# Antibody recognition of an ArpU family regulator

The target is an ArpU family phage packaging/lysis transcriptional regulator from Enterococcaceae, possibly a single domain of the protein. Its site is mostly helical, running from Arg72 to Tyr91 and taking in a second patch from Val108 to Phe111.

Target sequence: MKTKELLLEVDQIETKKKARLVLNQYRRWQRIAGRPAVDIKSPIITDMPKNDSVFNQVEKRVIERVNAEVERDKIIRALAALSLVNRQILYFTYCDIEKRSNLWIGNVIGFSDKNIEKLKSRALLEFAEAYQGGILVVLKK

Starting antibody Fv: VH: QVQLVQSGAELKKPGASVKLSCKASGYDLIFYVISWVKQATGQGLEWIGEIFPYFGITYYNEKFKGRATLTADKSTSTAYMELRSLRSEDSAVYFCARWDLFFWEPIWGTGTTVTVSS VL: DIQMTQSPSSLSASVGDRVTITCKASDHIFNLLAWYQQKPGQAPRLLISGASRRATGVPSRFSGSGTGKDYTLTISSLQPEDFATYYCQQLEYPPYTFGGGTKVEIK

Folding the sequences together gives this model.
Amino acid sequence: MKTKELLLEVDQIETKKKARLVLNQYRRWQRIAGRPAVDIKSPIITDMPKNDSVFNQVEKRVIERVNAEVERDKIIRALAALSLVNRQILYFTYCDIEKRSNLWIGNVIGFSDKNIEKLKSRALLEFAEAYQGGILVVLKK
Amino acid sequence: QVQLVQSGAELKKPGASVKLSCKASGYDLIFYVISWVKQATGQGLEWIGEIFPYFGITYYNEKFKGRATLTADKSTSTAYMELRSLRSEDSAVYFCARWDLFFWEPIWGTGTTVTVSS
Amino acid sequence: DIQMTQSPSSLSASVGDRVTITCKASDHIFNLLAWYQQKPGQAPRLLISGASRRATGVPSRFSGSGTGKDYTLTISSLQPEDFATYYCQQLEYPPYTFGGGTKVEIK
Repeated sequence: MKTKELLLEVDQIETKKKARLVLNQYRRWQRIAGRPAVDIKSPIITDMPKNDSVFNQVEKRVIERVNAEVERDKIIRALAALSLVNRQILYFTYCDIEKRSNLWIGNVIGFSDKNIEKLKSRALLEFAEAYQGGILVVLKK
Repeated sequence: QVQLVQSGAELKKPGASVKLSCKASGYDLIFYVISWVKQATGQGLEWIGEIFPYFGITYYNEKFKGRATLTADKSTSTAYMELRSLRSEDSAVYFCARWDLFFWEPIWGTGTTVTVSS
Repeated sequence: DIQMTQSPSSLSASVGDRVTITCKASDHIFNLLAWYQQKPGQAPRLLISGASRRATGVPSRFSGSGTGKDYTLTISSLQPEDFATYYCQQLEYPPYTFGGGTKVEIK
């Protein structure tokens, strides 16, 4: 056993866990970010006087959309740093409207479902390295 | 039979630079990856690099790093490759290919012939 | 870099022949391999992705197989439109290198 044992090693289990936690939020961020700021559904009109709480709720919704866009863009930016196949696998797993099975993903991109699981594991580690300068990478104690 | 539109043929002298364009239309810019490939006359294909235009992220084949620069203009949906300090061995057809960030089948460009001669 | 060694560099065949082209990667690429057809003056055309999945609109006479480092494109019954140059490309790790090509010629 050589110099590798003297260097800090990646805790792959914990690193992938953190990557999955971030990626599992993508669909939520996209739903919030996809709401247009000015496309408000027709409200039910009442005889109640308008007040500052209506303006505060509009402002809060705008802020929430901007924050969701920022968080979504952080995820997409990290995906863009991956190899093409690996970002496809993570997109179809975590980002597509429907959660796709490994079998489905394999059929679409031309790999067996067993190969997809291996590629997904590798992709999660790459994502963790690319996300926000590597903040998701966990080192062994 | 959709193809990306690439700029016209270029004739250059050694030591000059060339900037090639590739018009990529379609989906939201956040999902595009544009790759560049060289094919010298009668030769095989060589991957140069790729760009994610929305974020400006680039990745280069080390062979071309320092001489090739990939850029994009989001407002016109156009990707560019600049190759500096041209030599005769840079004479080739240069292809771009658009990969949707998440789809596997590329859409290829029409190719741009670059000729470098004294 | 992952080197892709493609063989043969050229071959002559007749319409109806079975044609086999191979690519060997210098490292494991886990089926992350594409096959392309290219005719003179044209861009490459994707035939096979993921080592074995035919792309949309590609005739069933084209098939891909292989695993690890060794991959094969097979044309089961060569047609007149199949005379072209064929390339493999590994997509495991950048630079995404191509094989040297195989020119398939009549007779």

All structures here are predictions, and every change in binding is computed from them rather than measured. Antibody residues are labelled heavy or light and numbered sequentially along each chain; other residues belong to the target. Each mutant is compared with the parent, the best design up to that point.

## Heavy valine 33 to glutamine and phenylalanine 55 to arginine

Heavy Val33, in CDR-H1, has no stable contact with the target. Heavy Phe55, in CDR-H2, lies against Asp73, Ile76 and Arg77.

Computed binding goes down sharply, and the mutant has no reliably predicted pose. Arginine may be unwelcome beside Arg77, or glutamine may disturb the antibody's loops, but there are no contacts to settle the question.

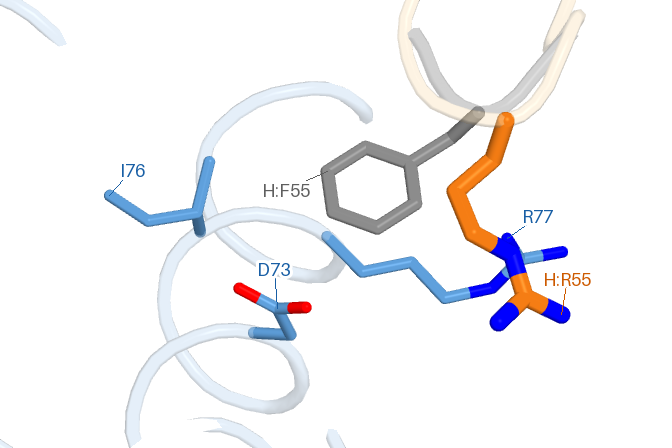
Heavy phenylalanine 55 to arginine, overlaid on the parent's pose near Asp73, Ile76 and Arg77, with the old side chain gray, the new one orange and target residues blue. Throughout, dashed lines are the polar contacts of just the one model drawn; the text follows the consensus of the predictions, so the two can differ.

## Light phenylalanine 30 to leucine and arginine 53 to asparagine

Light Phe30, in CDR-L1, grazes Phe111. Light Arg53, in CDR-L2, donates a hydrogen bond to the Val108 backbone.

Computed binding is essentially unchanged, so the parent stays. The leucine nestles against Val85 and Phe111, while the shorter asparagine only brushes Val108. Added nonpolar contact may offset the lost bond, or neither may matter much.

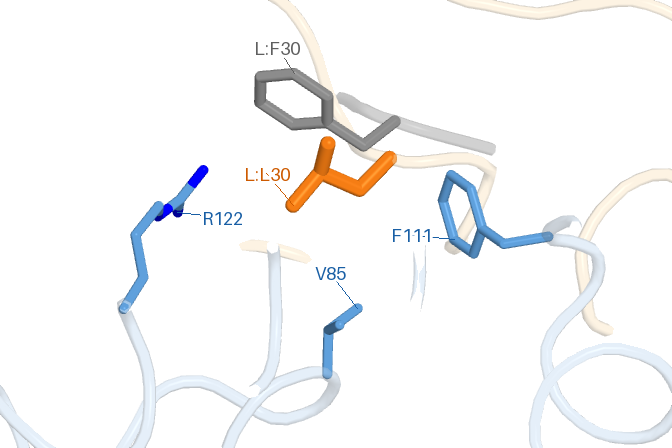
Light phenylalanine 30 to leucine, with Val85, Phe111 and Arg122.

## Heavy isoleucine 57 to leucine and light glutamate 92 to asparagine

Both original residues make only glancing contact: heavy Ile57, in CDR-H2, with Arg77, and light Glu92, in CDR-L3, with Ser83.

Computed binding goes up markedly, and this mutant becomes the parent. The pose shifts. Heavy Leu57 settles against Arg77, and light Asn92 rests on Val85, hydrogen bonding to its backbone and forming a main-chain bond with Leu84. Both CDR1 loops also gain contacts. Asparagine's short, neutral amide plausibly suits exposed backbone at the start of a helix, although this pair alone cannot apportion the gain.

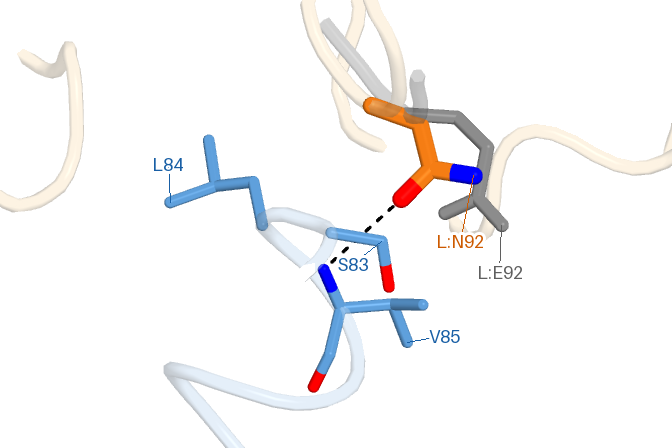
Light glutamate 92 to asparagine, with Ser83, Leu84 and Val85.

## Heavy tyrosine 54 to phenylalanine and phenylalanine 55 to tyrosine

These replacements move a hydroxyl one position along CDR-H2. Heavy Tyr54 lies against Asp73 and hydrogen bonds to it, while heavy Phe55 now covers Ile76 and Arg77.

Computed binding goes down, and the parent is kept. Heavy Phe54 cannot make the hydrogen bond and hardly reaches Asp73. Heavy Tyr55 keeps its predecessor's contacts and adds a backbone hydrogen bond with Arg77, but heavy Ile30 and Phe31 lose their hold on Ile76. The cost may lie in this wider loosening.

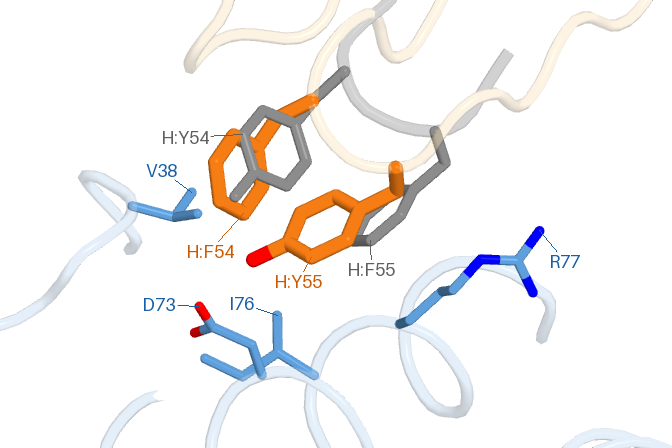
Heavy tyrosine 54 to phenylalanine and phenylalanine 55 to tyrosine, with Val38, Asp73, Ile76 and Arg77.

## Heavy phenylalanine 103 to tryptophan

Heavy Phe103, in CDR-H3, rests against Leu84.

The replacement leaves computed binding about level and is not kept. The larger ring lies instead on the target's Phe92 and Trp104, while light Asn31 loses a bond to Val108 and light Asn92 loses its packing against Val85. The mutant seems to trade one set of contacts for another.

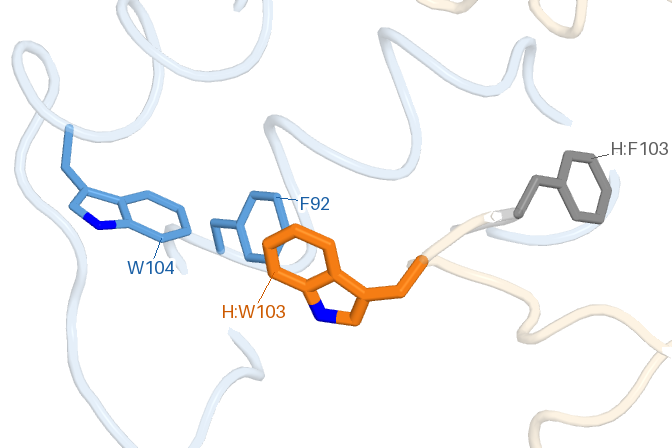
Heavy phenylalanine 103 to tryptophan, with the target's Phe92 and Trp104.

## Heavy tyrosine 32 to glutamate and phenylalanine 55 to leucine

Heavy Tyr32, in CDR-H1, makes no lasting target contact, whereas heavy Phe55 sits over Ile76 and Arg77.

Here computed binding goes up, and both replacements pass into the new parent. Heavy Glu32 also stays clear of the target, while heavy Leu55 spans Asp73, Ile76 and Arg77. Heavy Phe52 reaches Ile76, and hydrogen bonds form from heavy Tyr54 to Arg72 and light Tyr96 to Arg87, though some CDR1 contacts lapse. A compact hydrophobic side chain may let CDR-H2 sit closer to the helix, but an indirect effect of the glutamate cannot be excluded.

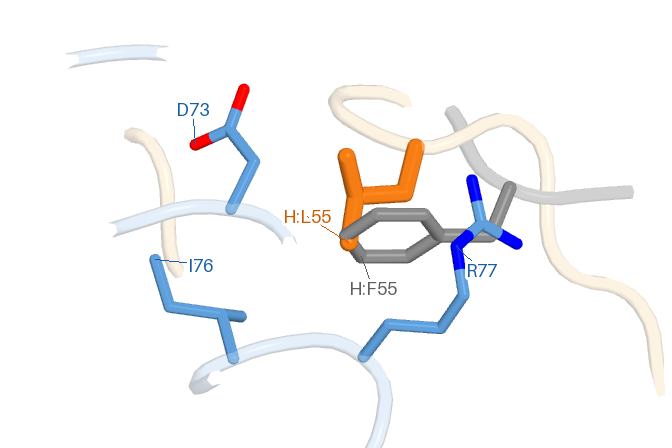
Heavy phenylalanine 55 to leucine, with Asp73, Ile76 and Arg77.

## Light leucine 32 to glutamine

Light Leu32, in CDR-L1, makes nonpolar contact with Leu84 and Val85.

With this single replacement computed binding goes up, and the mutant takes over as parent. Glutamine preserves both contacts and adds a hydrogen bond to Gln88. Light Asn31 gains a bond to the Ile109 backbone, while light Tyr96 loses its bond to Arg87. Glutamine probably fits because its methylene groups cover the hydrophobic patch while its amide finds a partner at the edge.

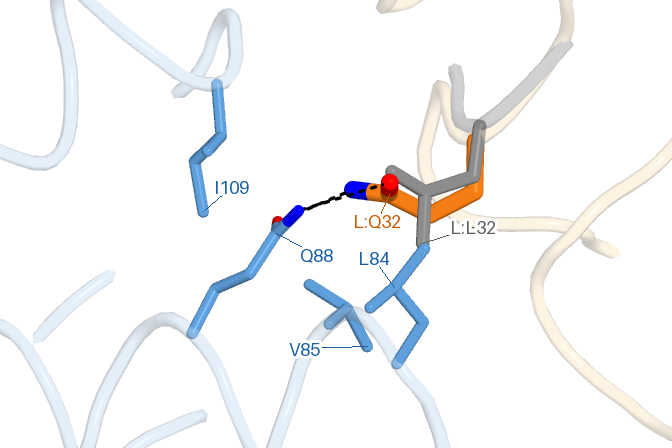
Light leucine 32 to glutamine, with Leu84, Val85, Gln88 and Ile109.

## Heavy tryptophan 104 to asparagine

Heavy Trp104, in CDR-H3, leans on Gln88 and Val108.

Computed binding holds steady, and the parent stands. Asparagine only skims Leu84 and Gln88, but hydrogen bonds appear between the heavy Leu55 region of backbone and Arg77 and between light Tyr96 and Arg87. These may compensate, or the ring may contribute less than its size suggests.

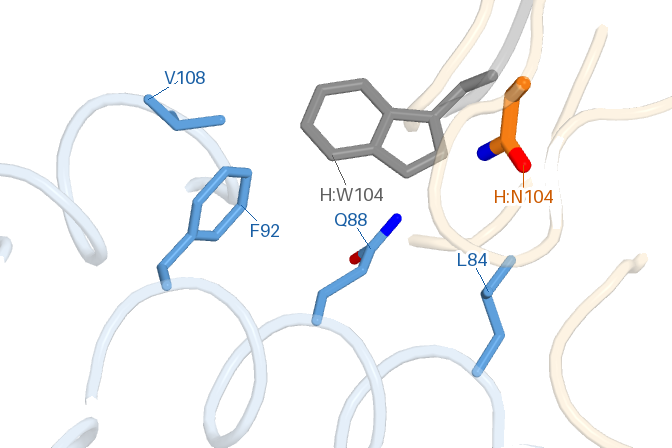
Heavy tryptophan 104 to asparagine, with Leu84, Gln88, Phe92 and Val108.

## Heavy phenylalanine 31 to glycine

Heavy Phe31, in CDR-H1, touches both Ile76 and Tyr91.

Removing the side chain makes little difference to computed binding, and the mutant is set aside. Glycine has no persistent contact, and heavy Tyr54 loses its bonds to Arg72 and Asp73. Meanwhile heavy Leu101 reaches Ile76 and heavy Phe103 meets Leu84. Neither the ring nor those bonds appear indispensable when neighbouring residues can adjust.

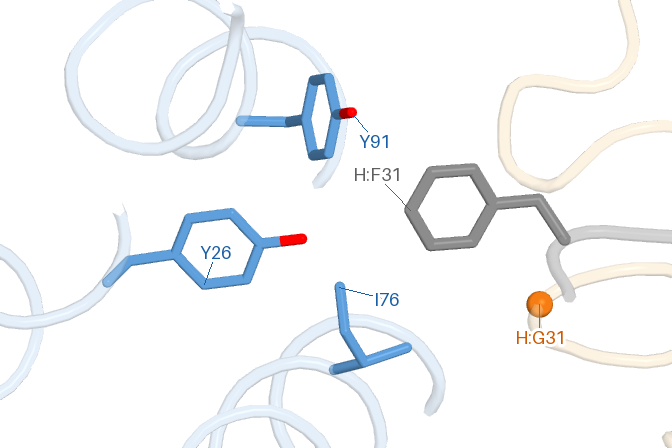
Heavy phenylalanine 31 to glycine, with Tyr26, Ile76 and Tyr91.

## Heavy phenylalanine 31 to leucine and light asparagine 92 to valine

Heavy Phe31 bridges Ile76 and Tyr91. Light Asn92 lies against Val85 and hydrogen bonds to the backbone of Leu84 and Val85.

Computed binding goes down steeply, leaving the parent in place. Heavy Leu31 just reaches Ile76, light Val92 makes only faint contacts with none of the hydrogen bonds, and heavy Trp104 leaves Gln88. Since heavy position 31 tolerates even glycine, the valine is the likelier cause: its side chain offers no partner for the target's backbone.

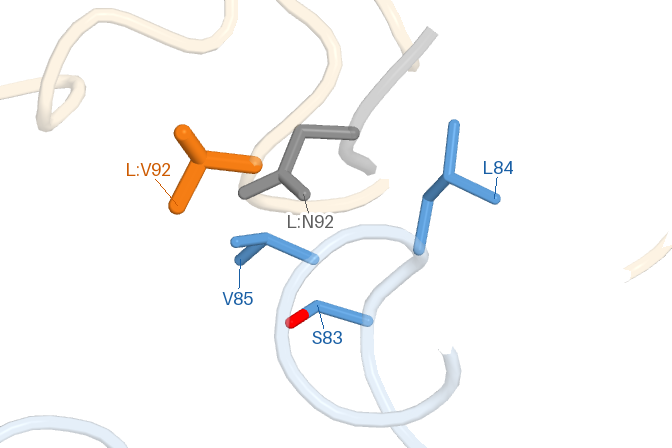
Light asparagine 92 to valine, with Ser83, Leu84 and Val85.

## Heavy leucine 55 to tyrosine and phenylalanine 102 to tyrosine

Heavy Leu55 covers Asp73, Ile76 and Arg77. Heavy Phe102, in CDR-H3, sits among Leu79, Arg87 and Tyr91 and makes a backbone hydrogen bond with Gln88.

The pair sends computed binding down by a wide margin and is discarded. Heavy Tyr55 lacks the Arg77 contact. Heavy Tyr102 leaves the phenylalanine's pocket to touch Phe92 and hydrogen bond to Asp96, and several other contacts vanish. The pocket may have no room for a hydroxyl, though tyrosine at heavy 55, present in an earlier decline, may share the blame.

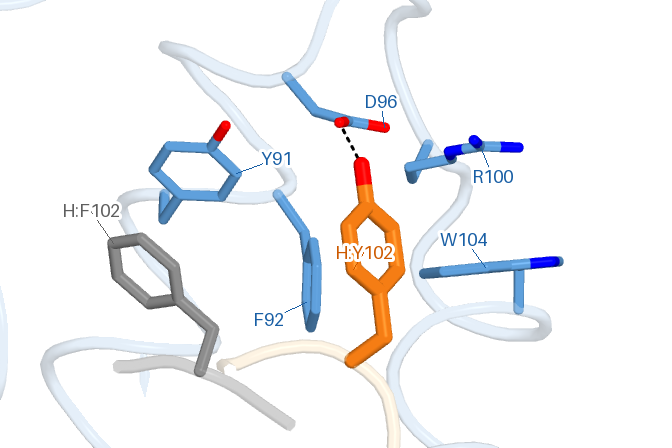
Heavy phenylalanine 102 to tyrosine, with the target's Tyr91, Phe92, Asp96, Arg100 and Trp104.

## Heavy leucine 57 to isoleucine

Heavy Leu57 rests against Arg77, and this replacement restores the starting residue.

No clear change in computed binding follows, so leucine stays. Isoleucine makes the same contact, suggesting that either isomer serves and that the earlier paired gain came mainly from light Asn92.

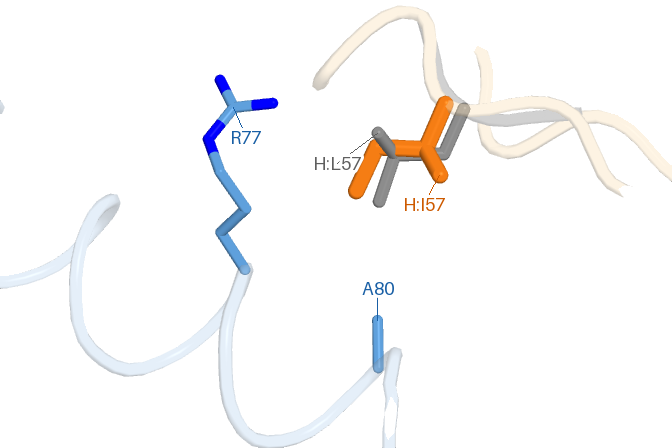
Heavy leucine 57 to isoleucine, with Arg77 and Ala80.

## Heavy leucine 55 to glycine and leucine 57 to threonine

The two leucines both contact Arg77, and heavy Leu55 also reaches Asp73 and Ile76.

Computed binding goes down, and neither replacement is kept. Glycine scarcely meets Arg77, and threonine makes no consistent contact. The likely cost is lost nonpolar cover over Ile76 and the aliphatic stem of Arg77.

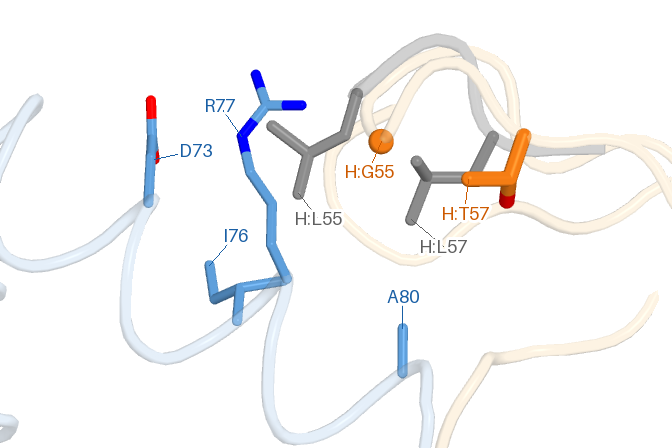
Heavy leucine 55 to glycine and leucine 57 to threonine, with Asp73, Ile76, Arg77 and Ala80.

## Heavy isoleucine 30 to tryptophan and leucine 55 to glutamine

Heavy Ile30, in CDR-H1, lightly brushes Arg72 and Ile76, beside heavy Leu55 on Asp73, Ile76 and Arg77.

Again computed binding goes down, and the parent remains. Tryptophan spreads over Arg72, Asp73 and Ile76. Glutamine stays on Ile76 and Arg77, with a backbone hydrogen bond to the latter, but heavy Tyr54 loses its bond to Arg72 and heavy Trp104 leaves Gln88. The bulky ring may crowd its neighbours, or the amide may suit this patch less well than leucine.

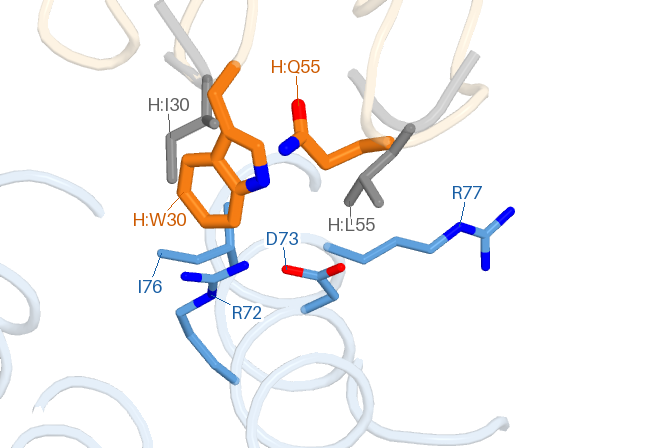
Heavy isoleucine 30 to tryptophan and leucine 55 to glutamine, with Arg72, Asp73, Ile76 and Arg77.

## The resulting design

The best design carries heavy Glu32, Leu55 and Leu57 with light Gln32 and Asn92. Its computed binding is far above that of the starting antibody, and its interface is predicted with confidence.

Final sequence: VH: QVQLVQSGAELKKPGASVKLSCKASGYDLIFEVISWVKQATGQGLEWIGEIFPYLGLTYYNEKFKGRATLTADKSTSTAYMELRSLRSEDSAVYFCARWDLFFWEPIWGTGTTVTVSS VL: DIQMTQSPSSLSASVGDRVTITCKASDHIFNQLAWYQQKPGQAPRLLISGASRRATGVPSRFSGSGTGKDYTLTISSLQPEDFATYYCQQLNYPPYTFGGGTKVEIK

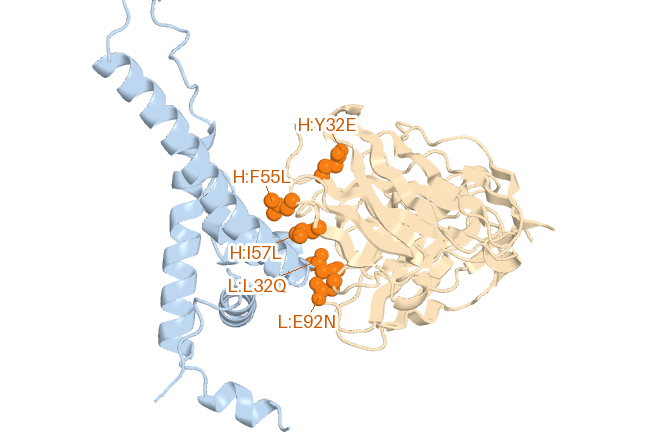
The final complex, with the target pale blue, the antibody pale orange and side chains that differ from the start as orange spheres.

## What the target asks of a binder

Around Leu84, Val85 and Gln88, the predictions favor neutral amides that both pack and hydrogen bond: asparagine at light 92 for the exposed backbone, and glutamine at light 32 for Gln88. Along Ile76 and Arg77 they favor medium-sized aliphatic residues, leucine at heavy 55 and leucine or isoleucine at heavy 57. Phenylalanine at heavy 102 appears well matched to the pocket formed by Leu79, Arg87 and Tyr91.

They argue against valine at light 92, tyrosine at heavy 102, and arginine, tyrosine, glycine or glutamine at heavy 55, although each was tested only alongside another replacement. Heavy positions 31, 103 and 104 tolerate a change in size without benefit. In these models, an added contact or hydrogen bond is no guarantee of a gain, especially when it unsettles the neighbouring loops.